# Mutating an antibody Fv against the TOM1-like protein 2 GAT domain

The target is the GAT domain of human TOM1-like protein 2: EQIARLRSELDVVRGNTKVMSEMLTEMVPGQEDSSDLELLQELNRTCRAMQQRIVELISRVSNEEVTEELLHVNDDLNNVFLRYERFER

Starting Fv, with heavy (HC) and light (LC) chains each numbered sequentially: VH: QVQLQQSGPRLVRPSQTLSLTCAISGDSDSFRRSEASWIRQSPSRGLEWLGRTRVIPGGKNDYAVSVKSRITVNPDTSRNQFTLQLNSVTPEDTALYYCARYVYGRSARVIWGQGTLVTVSS VL: QSALTQPASVSGSPGQSITISCTGTSSDVGGYNYVSWYQQHPDKAPKVLLYEVSRRPSGVSSRFSGSKSGNTASLTISGLQAEDQADYHCSSRANKNTWVFGGGTKLTVL

Modelled complex:
Amino acid sequence: EQIARLRSELDVVRGNTKVMSEMLTEMVPGQEDSSDLELLQELNRTCRAMQQRIVELISRVSNEEVTEELLHVNDDLNNVFLRYERFER
Amino acid sequence: QVQLQQSGPRLVRPSQTLSLTCAISGDSDSFRRSEASWIRQSPSRGLEWLGRTRVIPGGKNDYAVSVKSRITVNPDTSRNQFTLQLNSVTPEDTALYYCARYVYGRSARVIWGQGTLVTVSS
Amino acid sequence: QSALTQPASVSGSPGQSITISCTGTSSDVGGYNYVSWYQQHPDKAPKVLLYEVSRRPSGVSSRFSGSKSGNTASLTISGLQAEDQADYHCSSRANKNTWVFGGGTKLTVL
Repeated sequence: EQIARLRSELDVVRGNTKVMSEMLTEMVPGQEDSSDLELLQELNRTCRAMQQRIVELISRVSNEEVTEELLHVNDDLNNVFLRYERFER
Repeated sequence: QVQLQQSGPRLVRPSQTLSLTCAISGDSDSFRRSEASWIRQSPSRGLEWLGRTRVIPGGKNDYAVSVKSRITVNPDTSRNQFTLQLNSVTPEDTALYYCARYVYGRSARVIWGQGTLVTVSS
Repeated sequence: QSALTQPASVSGSPGQSITISCTGTSSDVGGYNYVSWYQQHPDKAPKVLLYEVSRRPSGVSSRFSGSKSGNTASLTISGLQAEDQADYHCSSRANKNTWVFGGGTKLTVL
């Protein structure tokens, strides 16, 4: 039950990360629409908040497969944040 | 080639629910980072924005105050389409209904469907 | 909330420039840079001419330009042509997450 709820939360995180990643790949610097920038900024805030929860869960969950899943999601978040920070410069 | 194909009834009786569908062809991979809007047009009111759905994780719908109590917009990811439901219709809801779509992060502009004329009459 | 105000009609001769206004409030036109303009020929869906006040999509003639001052946005059509005879609509973001349209302007090319 708790594991099923956790995996549902992870699916939300994966979805947000995927959208953010796809946008960072397709957006052309200097030609951004304001609506795209607004969504990208919203996704960055949302994903950073979700990461705080992911890090907390890594320290508390004892299931090895779930912990590995959490670590992979966290790695994906860190990658997209690095890409976002480069885009902002 | 992304296209929007609208479908739905042309005649609806007062008090019934108007249901329209907007199907997207040629771009299912971008469905979950898009938004769809519904707009209607009548001689008395001109163009009227009704609402939108953002098909992104955690996205929500936004509706015009004039129809907020009666409208629902639903994305259907499995069918790559959007639906409009407008409850308790009256003859005042007779209009030409359009869907329009925007994909976030892409250079493409808003694309409009062909329009569906709906008459509300007994 | 309130519809944006456009003149009901405007007219011009071929080769002239005309301007169509779109007046709202500080909660819409004045508060956001999300004004769009649409051209609509009879029995056709509206077509985007401008978005974000002045940006032109690919394939739209440079004869169409846009601007905004305060609560009023303007569409200017230069070098007026017979094919420009159509209805013109403005829209704006309003109250954060909603959108409103103007009443529309019929352009007649004399």

Every structure and binding outcome here comes from computation, not measurement.

## Step 1

Q: HC R33 touches target V19 and salt-bridges E22 and E26, while HC R109 has no steady contact. LC Y34 hydrogen-bonds target S34, S35 and E38, and LC R55 engages target Q31, E32 and D33. Does predicted binding rise after HC R33H, HC R109K, LC Y34H and LC R55N?

A: No, it falls sharply, and no reliable complex emerges. Lost charge pairing is a plausible cause.

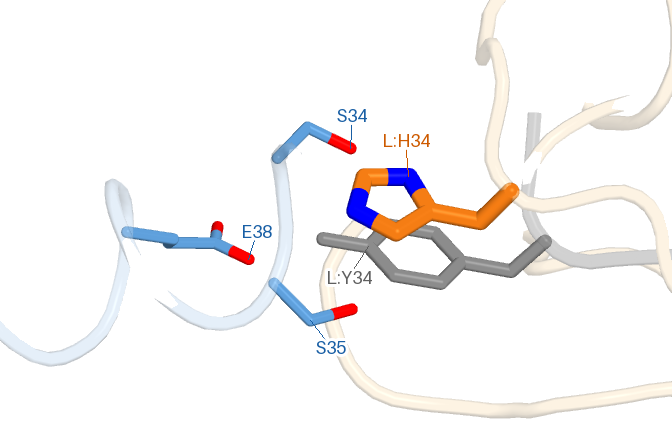
LC Y34H is shown with the old side chain gray, the new one orange and target S34, S35 and E38 blue. Throughout, dashed lines are the polar contacts of just the one model drawn; the description keeps to bonds found in a majority of the models.

## Step 2

Q: HC R54 salt-bridges target E42, HC P57 rests on target G15, N16 and V19, HC Y104 covers target M23 and L39, and LC Y51 hydrogen-bonds target D33. HC R54V, HC P57Y, HC Y104T and LC Y51A: keep or toss?

A: Toss; predicted binding worsens greatly. Without a dependable structure, the damage cannot be traced to any one mutation.

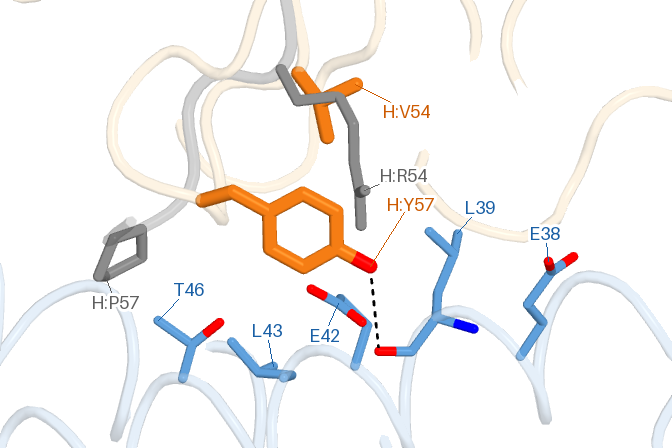
HC P57Y and R54V appear with target E38, L39, E42, L43 and T46, the old binder overlaid on the new pose.

## Step 3

Q: LC Y34, in CDR-L1, lies against and hydrogen-bonds target S34, S35 and E38. How does LC Y34L look for binding?

A: Probably poor; predicted binding seems to deteriorate. Leucine only grazes target S34, and its side chain cannot hydrogen-bond, which may matter on this polar patch.

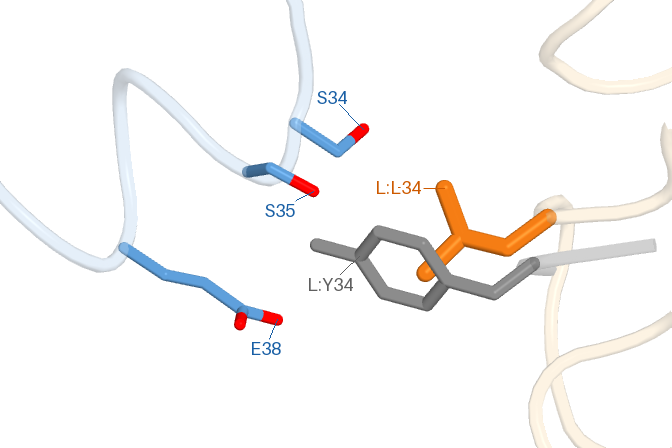
LC Y34L appears with target S34, S35 and E38.

## Step 4

Q: HC R33, in CDR-H1, touches target V19 and pairs with E22 and E26. Determine whether binding rises after HC R33H alone.

A: No, predicted binding falls steeply, and the Fv cannot be placed reliably. Histidine, shorter and mostly neutral, probably cannot bridge these glutamates on successive helical turns. This mutation could suffice to explain step 1.

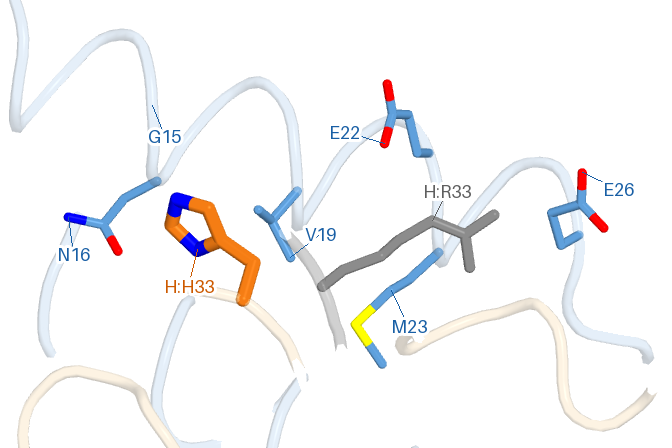
HC R33H appears with target G15, N16, V19, E22, M23 and E26.

## Step 5

Q: HC Y104 covers target M23 and L39. LC R55 bonds to the backbone of target Q31 and E32 and salt-bridges D33. HC Y104E with LC R55H: keep or toss?

A: Toss; computed binding worsens, leaving no trustworthy pose. Glutamate likely suits the hydrophobic patch badly, though losing the arginine may also hurt.

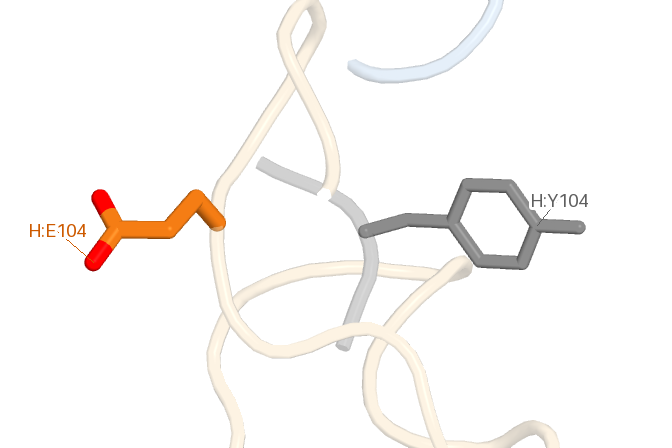
HC Y104E appears with the old binder overlaid on the new pose and no target residue near enough to draw.

## Step 6

Q: HC I56, in CDR-H2, grazes target L39, and LC Y34 engages target S34, S35 and E38. How do HC I56L and LC Y34E look?

A: Promising: predicted binding improves, and this replaces the start as the working design. HC L56 settles on target G15 and V19, while HC P57 shifts toward target L39 and L43. LC E34 hydrogen-bonds target S35 but sits near the like-charged E38. Better hydrophobic packing may contribute, though this step cannot divide the credit.

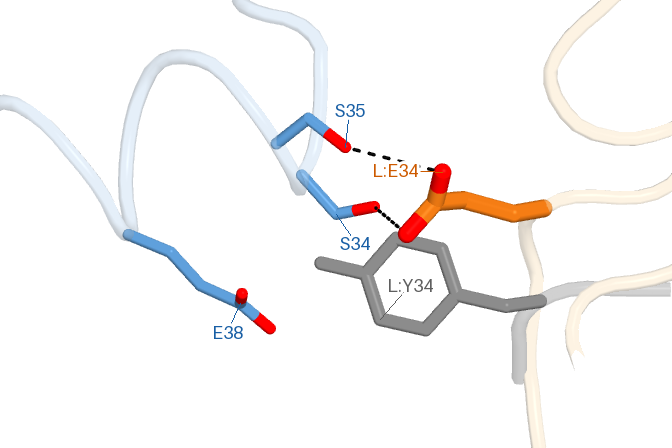
LC Y34E appears with target S34, S35 and E38.

## Step 7

Q: HC R32 grazes target V19, the HC A108 backbone bonds to target D33, LC E34 bonds to target S35, and LC W99 has no steady contact. Does binding rise after HC R32G, HC A108G, LC E34Y and LC W99Y?

A: No, it is predicted to fall. LC Y34 touches target S34 and hydrogen-bonds E38. The other mutated positions keep their contacts unchanged, making the tyrosine a suspect.

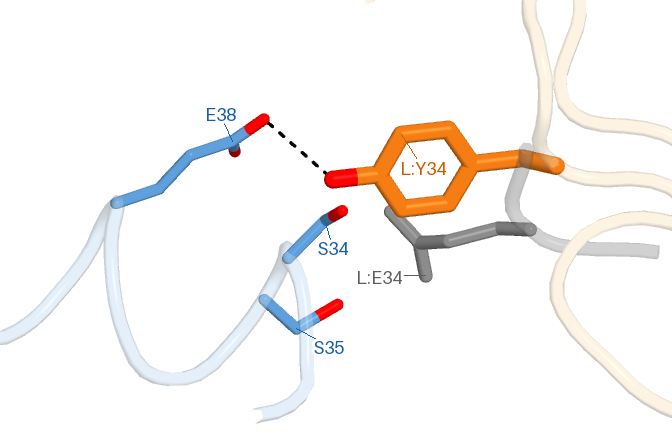
LC E34Y appears with target S34, S35 and E38.

## Step 8

Q: HC R32, in CDR-H1, only brushes target V19. HC R32D: keep or toss?

A: Either. Predicted binding is about the same, and the working design retains arginine. Aspartate also brushes target V19, so this position seems too peripheral for charge to matter.

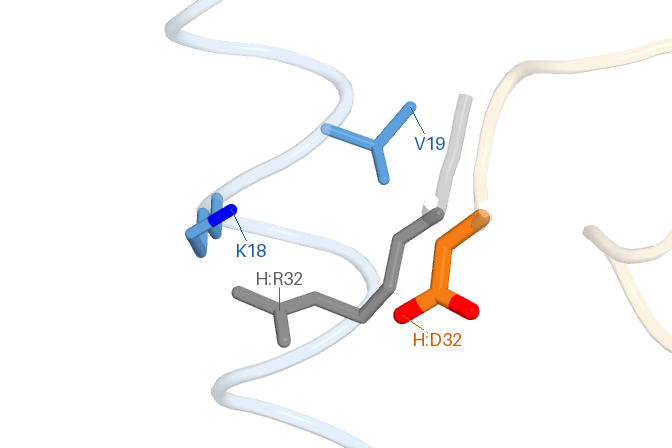
HC R32D appears with target K18 and V19.

## Step 9

Q: HC R32 grazes target V19, HC L56 contacts target G15 and V19, HC R106 salt-bridges target E26, and LC E34 bonds to target S35. How do HC R32G, HC L56V, HC R106K and LC E34R look?

A: Poor; modelled binding deteriorates. HC V56 moves to target L39, and HC K106 scarcely reaches target E26. LC R34 hydrogen-bonds target S34 and S35 and salt-bridges E38, so an attractive new charge pair does not guarantee a net gain.

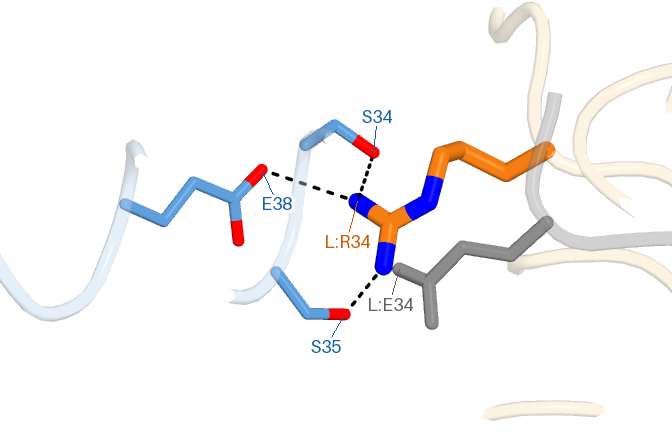
LC E34R appears with target S34, S35 and E38.

## Step 10

Q: HC R106, in CDR-H3, salt-bridges target E26. Determine whether binding rises after HC R106K alone.

A: No, predicted binding falls. Lysine keeps the charge but loses the bridge, suggesting that arginine's reach matters in this version of the loop.

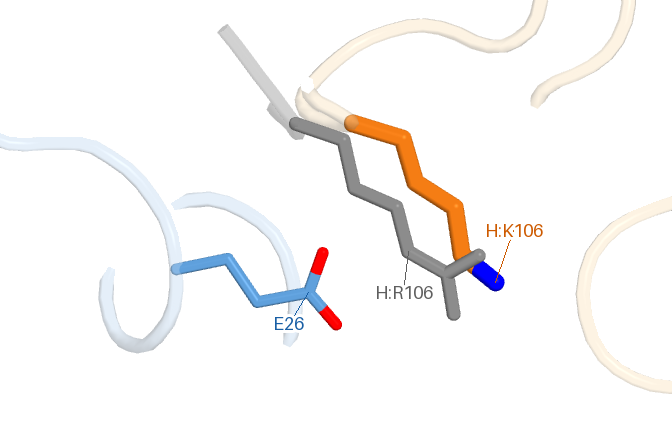
HC R106K appears with target E26.

## Step 11

Q: LC E34 hydrogen-bonds target S35 and lies near E38. LC E34Y alone: keep or toss?

A: Toss; predicted binding worsens, so the glutamate likely contributes to the gain in step 6. Tyrosine touches target S34, bonds to E38 and removes a repulsion, so its own contacts do not explain the result. Elsewhere, HC R33 loses packing against target E22, and LC E52 against target D33.

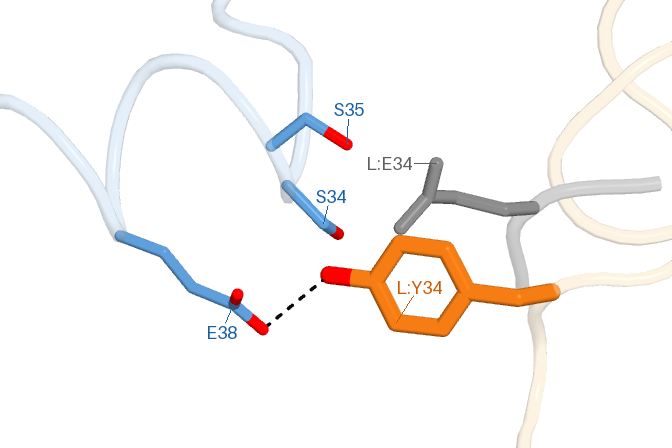
LC E34Y appears with target S34, S35 and E38.

## Step 12

Q: HC P57 contacts target L39, E42 and L43, and HC Y104 contacts target M23, S35 and L39. LC R55 holds target Q31 through D33, and LC R93 salt-bridges target E38. How do HC P57F, HC Y104V, LC R55H and LC R93N look?

A: Very poor; computed binding deteriorates greatly, with no credible pose. Disturbing hydrophobic packing and salt bridges together is probably too much.

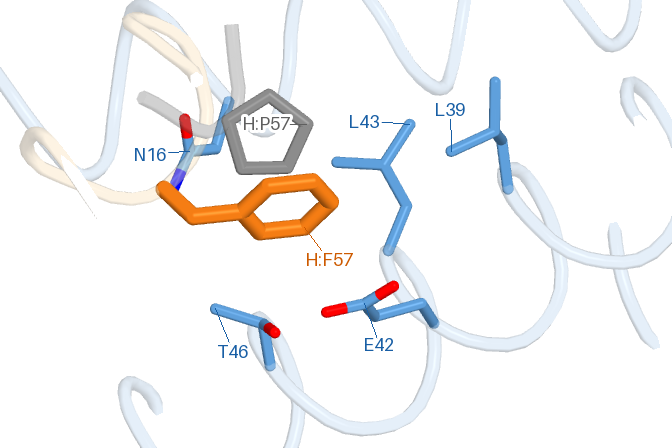
HC P57F appears with target N16, L39, E42, L43 and T46.

## Step 13

Q: HC Y102, in CDR-H3, hydrogen-bonds target D33 and D36 and leans on S35. Determine whether binding rises after HC Y102R.

A: Yes, predicted binding rises slightly, and the mutation joins the working design. Arginine salt-bridges the same aspartates, probably suiting their charge better than a neutral hydroxyl does.

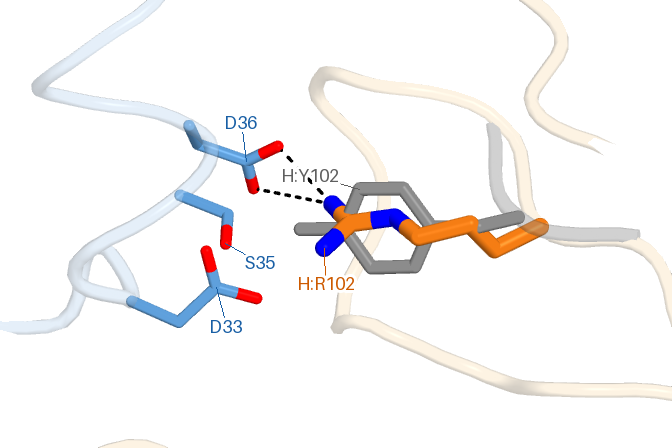
HC Y102R appears with target D33, S35 and D36.

## Step 14

Q: HC R106 pairs with target E26, while HC A36, HC S107 and LC N97 lack steady contacts. HC A36H, HC R106K, HC S107P and LC N97D: keep or toss?

A: Keep; predicted binding improves slightly, and all four enter the working design. HC K106 rests against target E26, while the other three still lack steady contacts. HC L56 gains packing on target G15 and N16, and HC R54 on target L39. Since lysine alone hurts in step 10, context seems to matter. The neighboring proline may reshape the loop, but no variant isolates it.

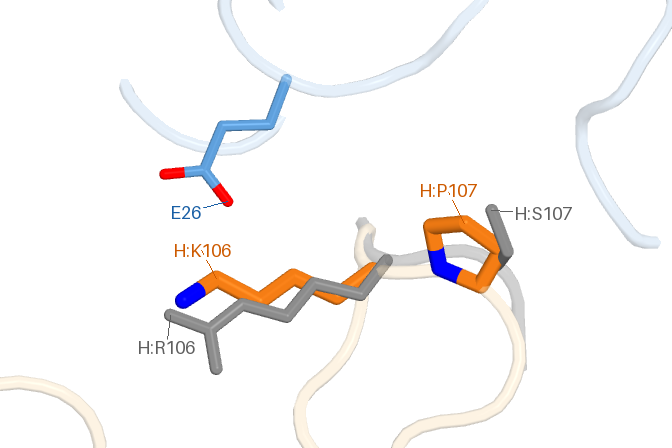
HC R106K and S107P appear with target E26.

## Step 15

Q: The HC G105 backbone bonds to target D36. LC N33 and LC E34 graze target S34, the latter also S35. LC E52 lies against target D33 and hydrogen-bonds S34. How do HC G105I, LC N33Y, LC E34S and LC E52Q look?

A: Poor; expected binding deteriorates. HC I105 keeps the backbone bond and adds packing on target M23, E26, M27 and D36, and LC S34 bonds to target D33. However, LC Y33 has no steady contact, and LC Q52 loses the bonds to target S34. These losses may outweigh the added packing, or the loop may need glycine's flexibility.

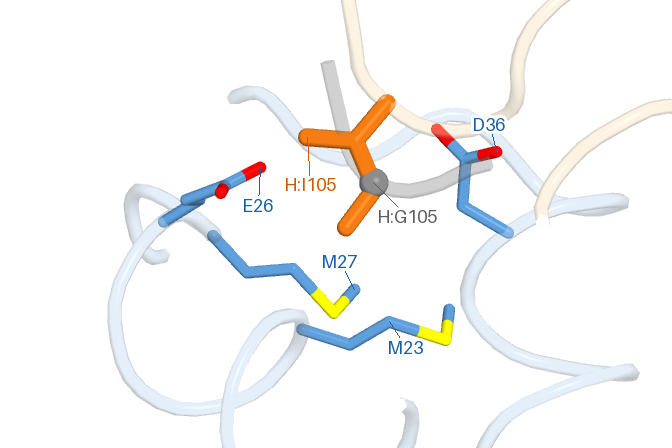
HC G105I appears with target M23, E26, M27 and D36.

## Step 16

Q: HC S28 has no steady contact, and HC R32 skims target D11, G15 and V19. HC R54 touches target L39 and salt-bridges E42, while HC R102 engages target D33, S35 and D36. Does binding rise after HC S28P, R32G, R54Q and R102Y?

A: No, predicted binding stays about flat, and the working design stands. HC Q54 loses contact, HC Y102 hydrogen-bonds target D33 and D36, and HC G32 skims target V19. Repacking of HC L56 and P57 may offset the lost salt bridges.

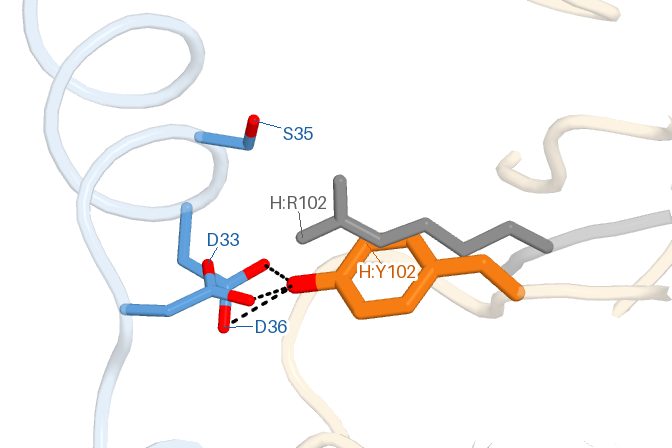
HC R102Y appears with target D33, S35 and D36.

## Step 17

Q: HC R32 skims target D11, G15 and V19. HC R32D in this working design: keep or toss?

A: Either. Predicted binding is essentially unaffected, and arginine stays. Aspartate merely brushes target V19, again suggesting a tolerant edge position.

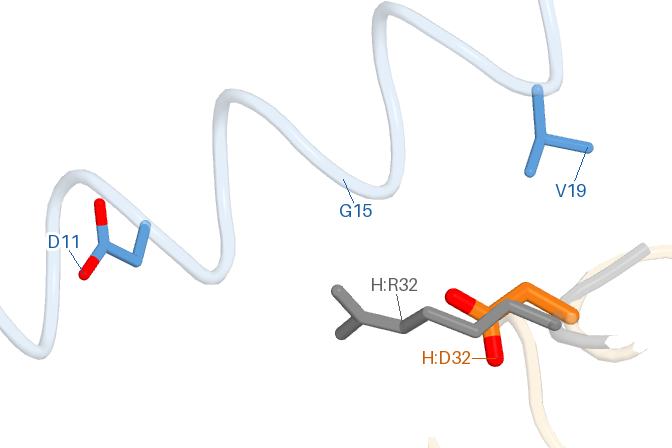
HC R32D appears with target D11, G15 and V19.

## The resulting design

The best design comes from step 14: VH: QVQLQQSGPRLVRPSQTLSLTCAISGDSDSFRRSEHSWIRQSPSRGLEWLGRTRVLPGGKNDYAVSVKSRITVNPDTSRNQFTLQLNSVTPEDTALYYCARRVYGKPARVIWGQGTLVTVSS VL: QSALTQPASVSGSPGQSITISCTGTSSDVGGYNEVSWYQQHPDKAPKVLLYEVSRRPSGVSSRFSGSKSGNTASLTISGLQAEDQADYHCSSRANKDTWVFGGGTKLTVL

It carries HC A36H, I56L, Y102R, R106K and S107P, plus LC Y34E and N97D. It is predicted to bind far better than the start, with moderate confidence in the modelled interface.

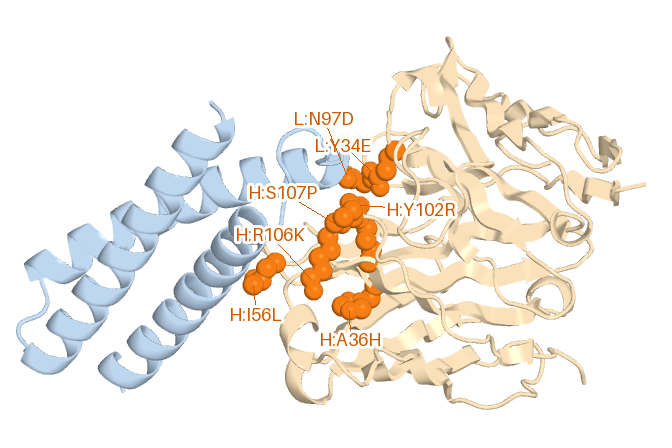
The final complex shows the target pale blue, the binder pale orange and side chains that differ from the start as orange spheres.

## What this target wants

The predictions favor positive charges around a hydrophobic center. The clearest case is HC R33 against target E22 and E26, with a slight gain from HC R102 against target D33 and D36. LC R93 pairs with target E38, and LC R55 holds the backbone of target Q31 and E32, though neither is tested alone. The bridge from HC R54 to target E42 looks more dispensable.

In the center, the favored designs place hydrophobic HC L56, P57 and Y104 over target V19, M23, L39 and L43. They also keep hydrogen bonds from HC G105 to target D36 and from LC E52 to target S34. At LC 34, glutamate is preferred to tyrosine despite the nearby acid, while HC 32 accepts either charge.

The predictions argue against histidine at HC 33, lysine at HC 106 as a lone change, and probably leucine at LC 34. Every combination that replaces HC Y104 or LC R55 also fares worse, so both are safest left in place.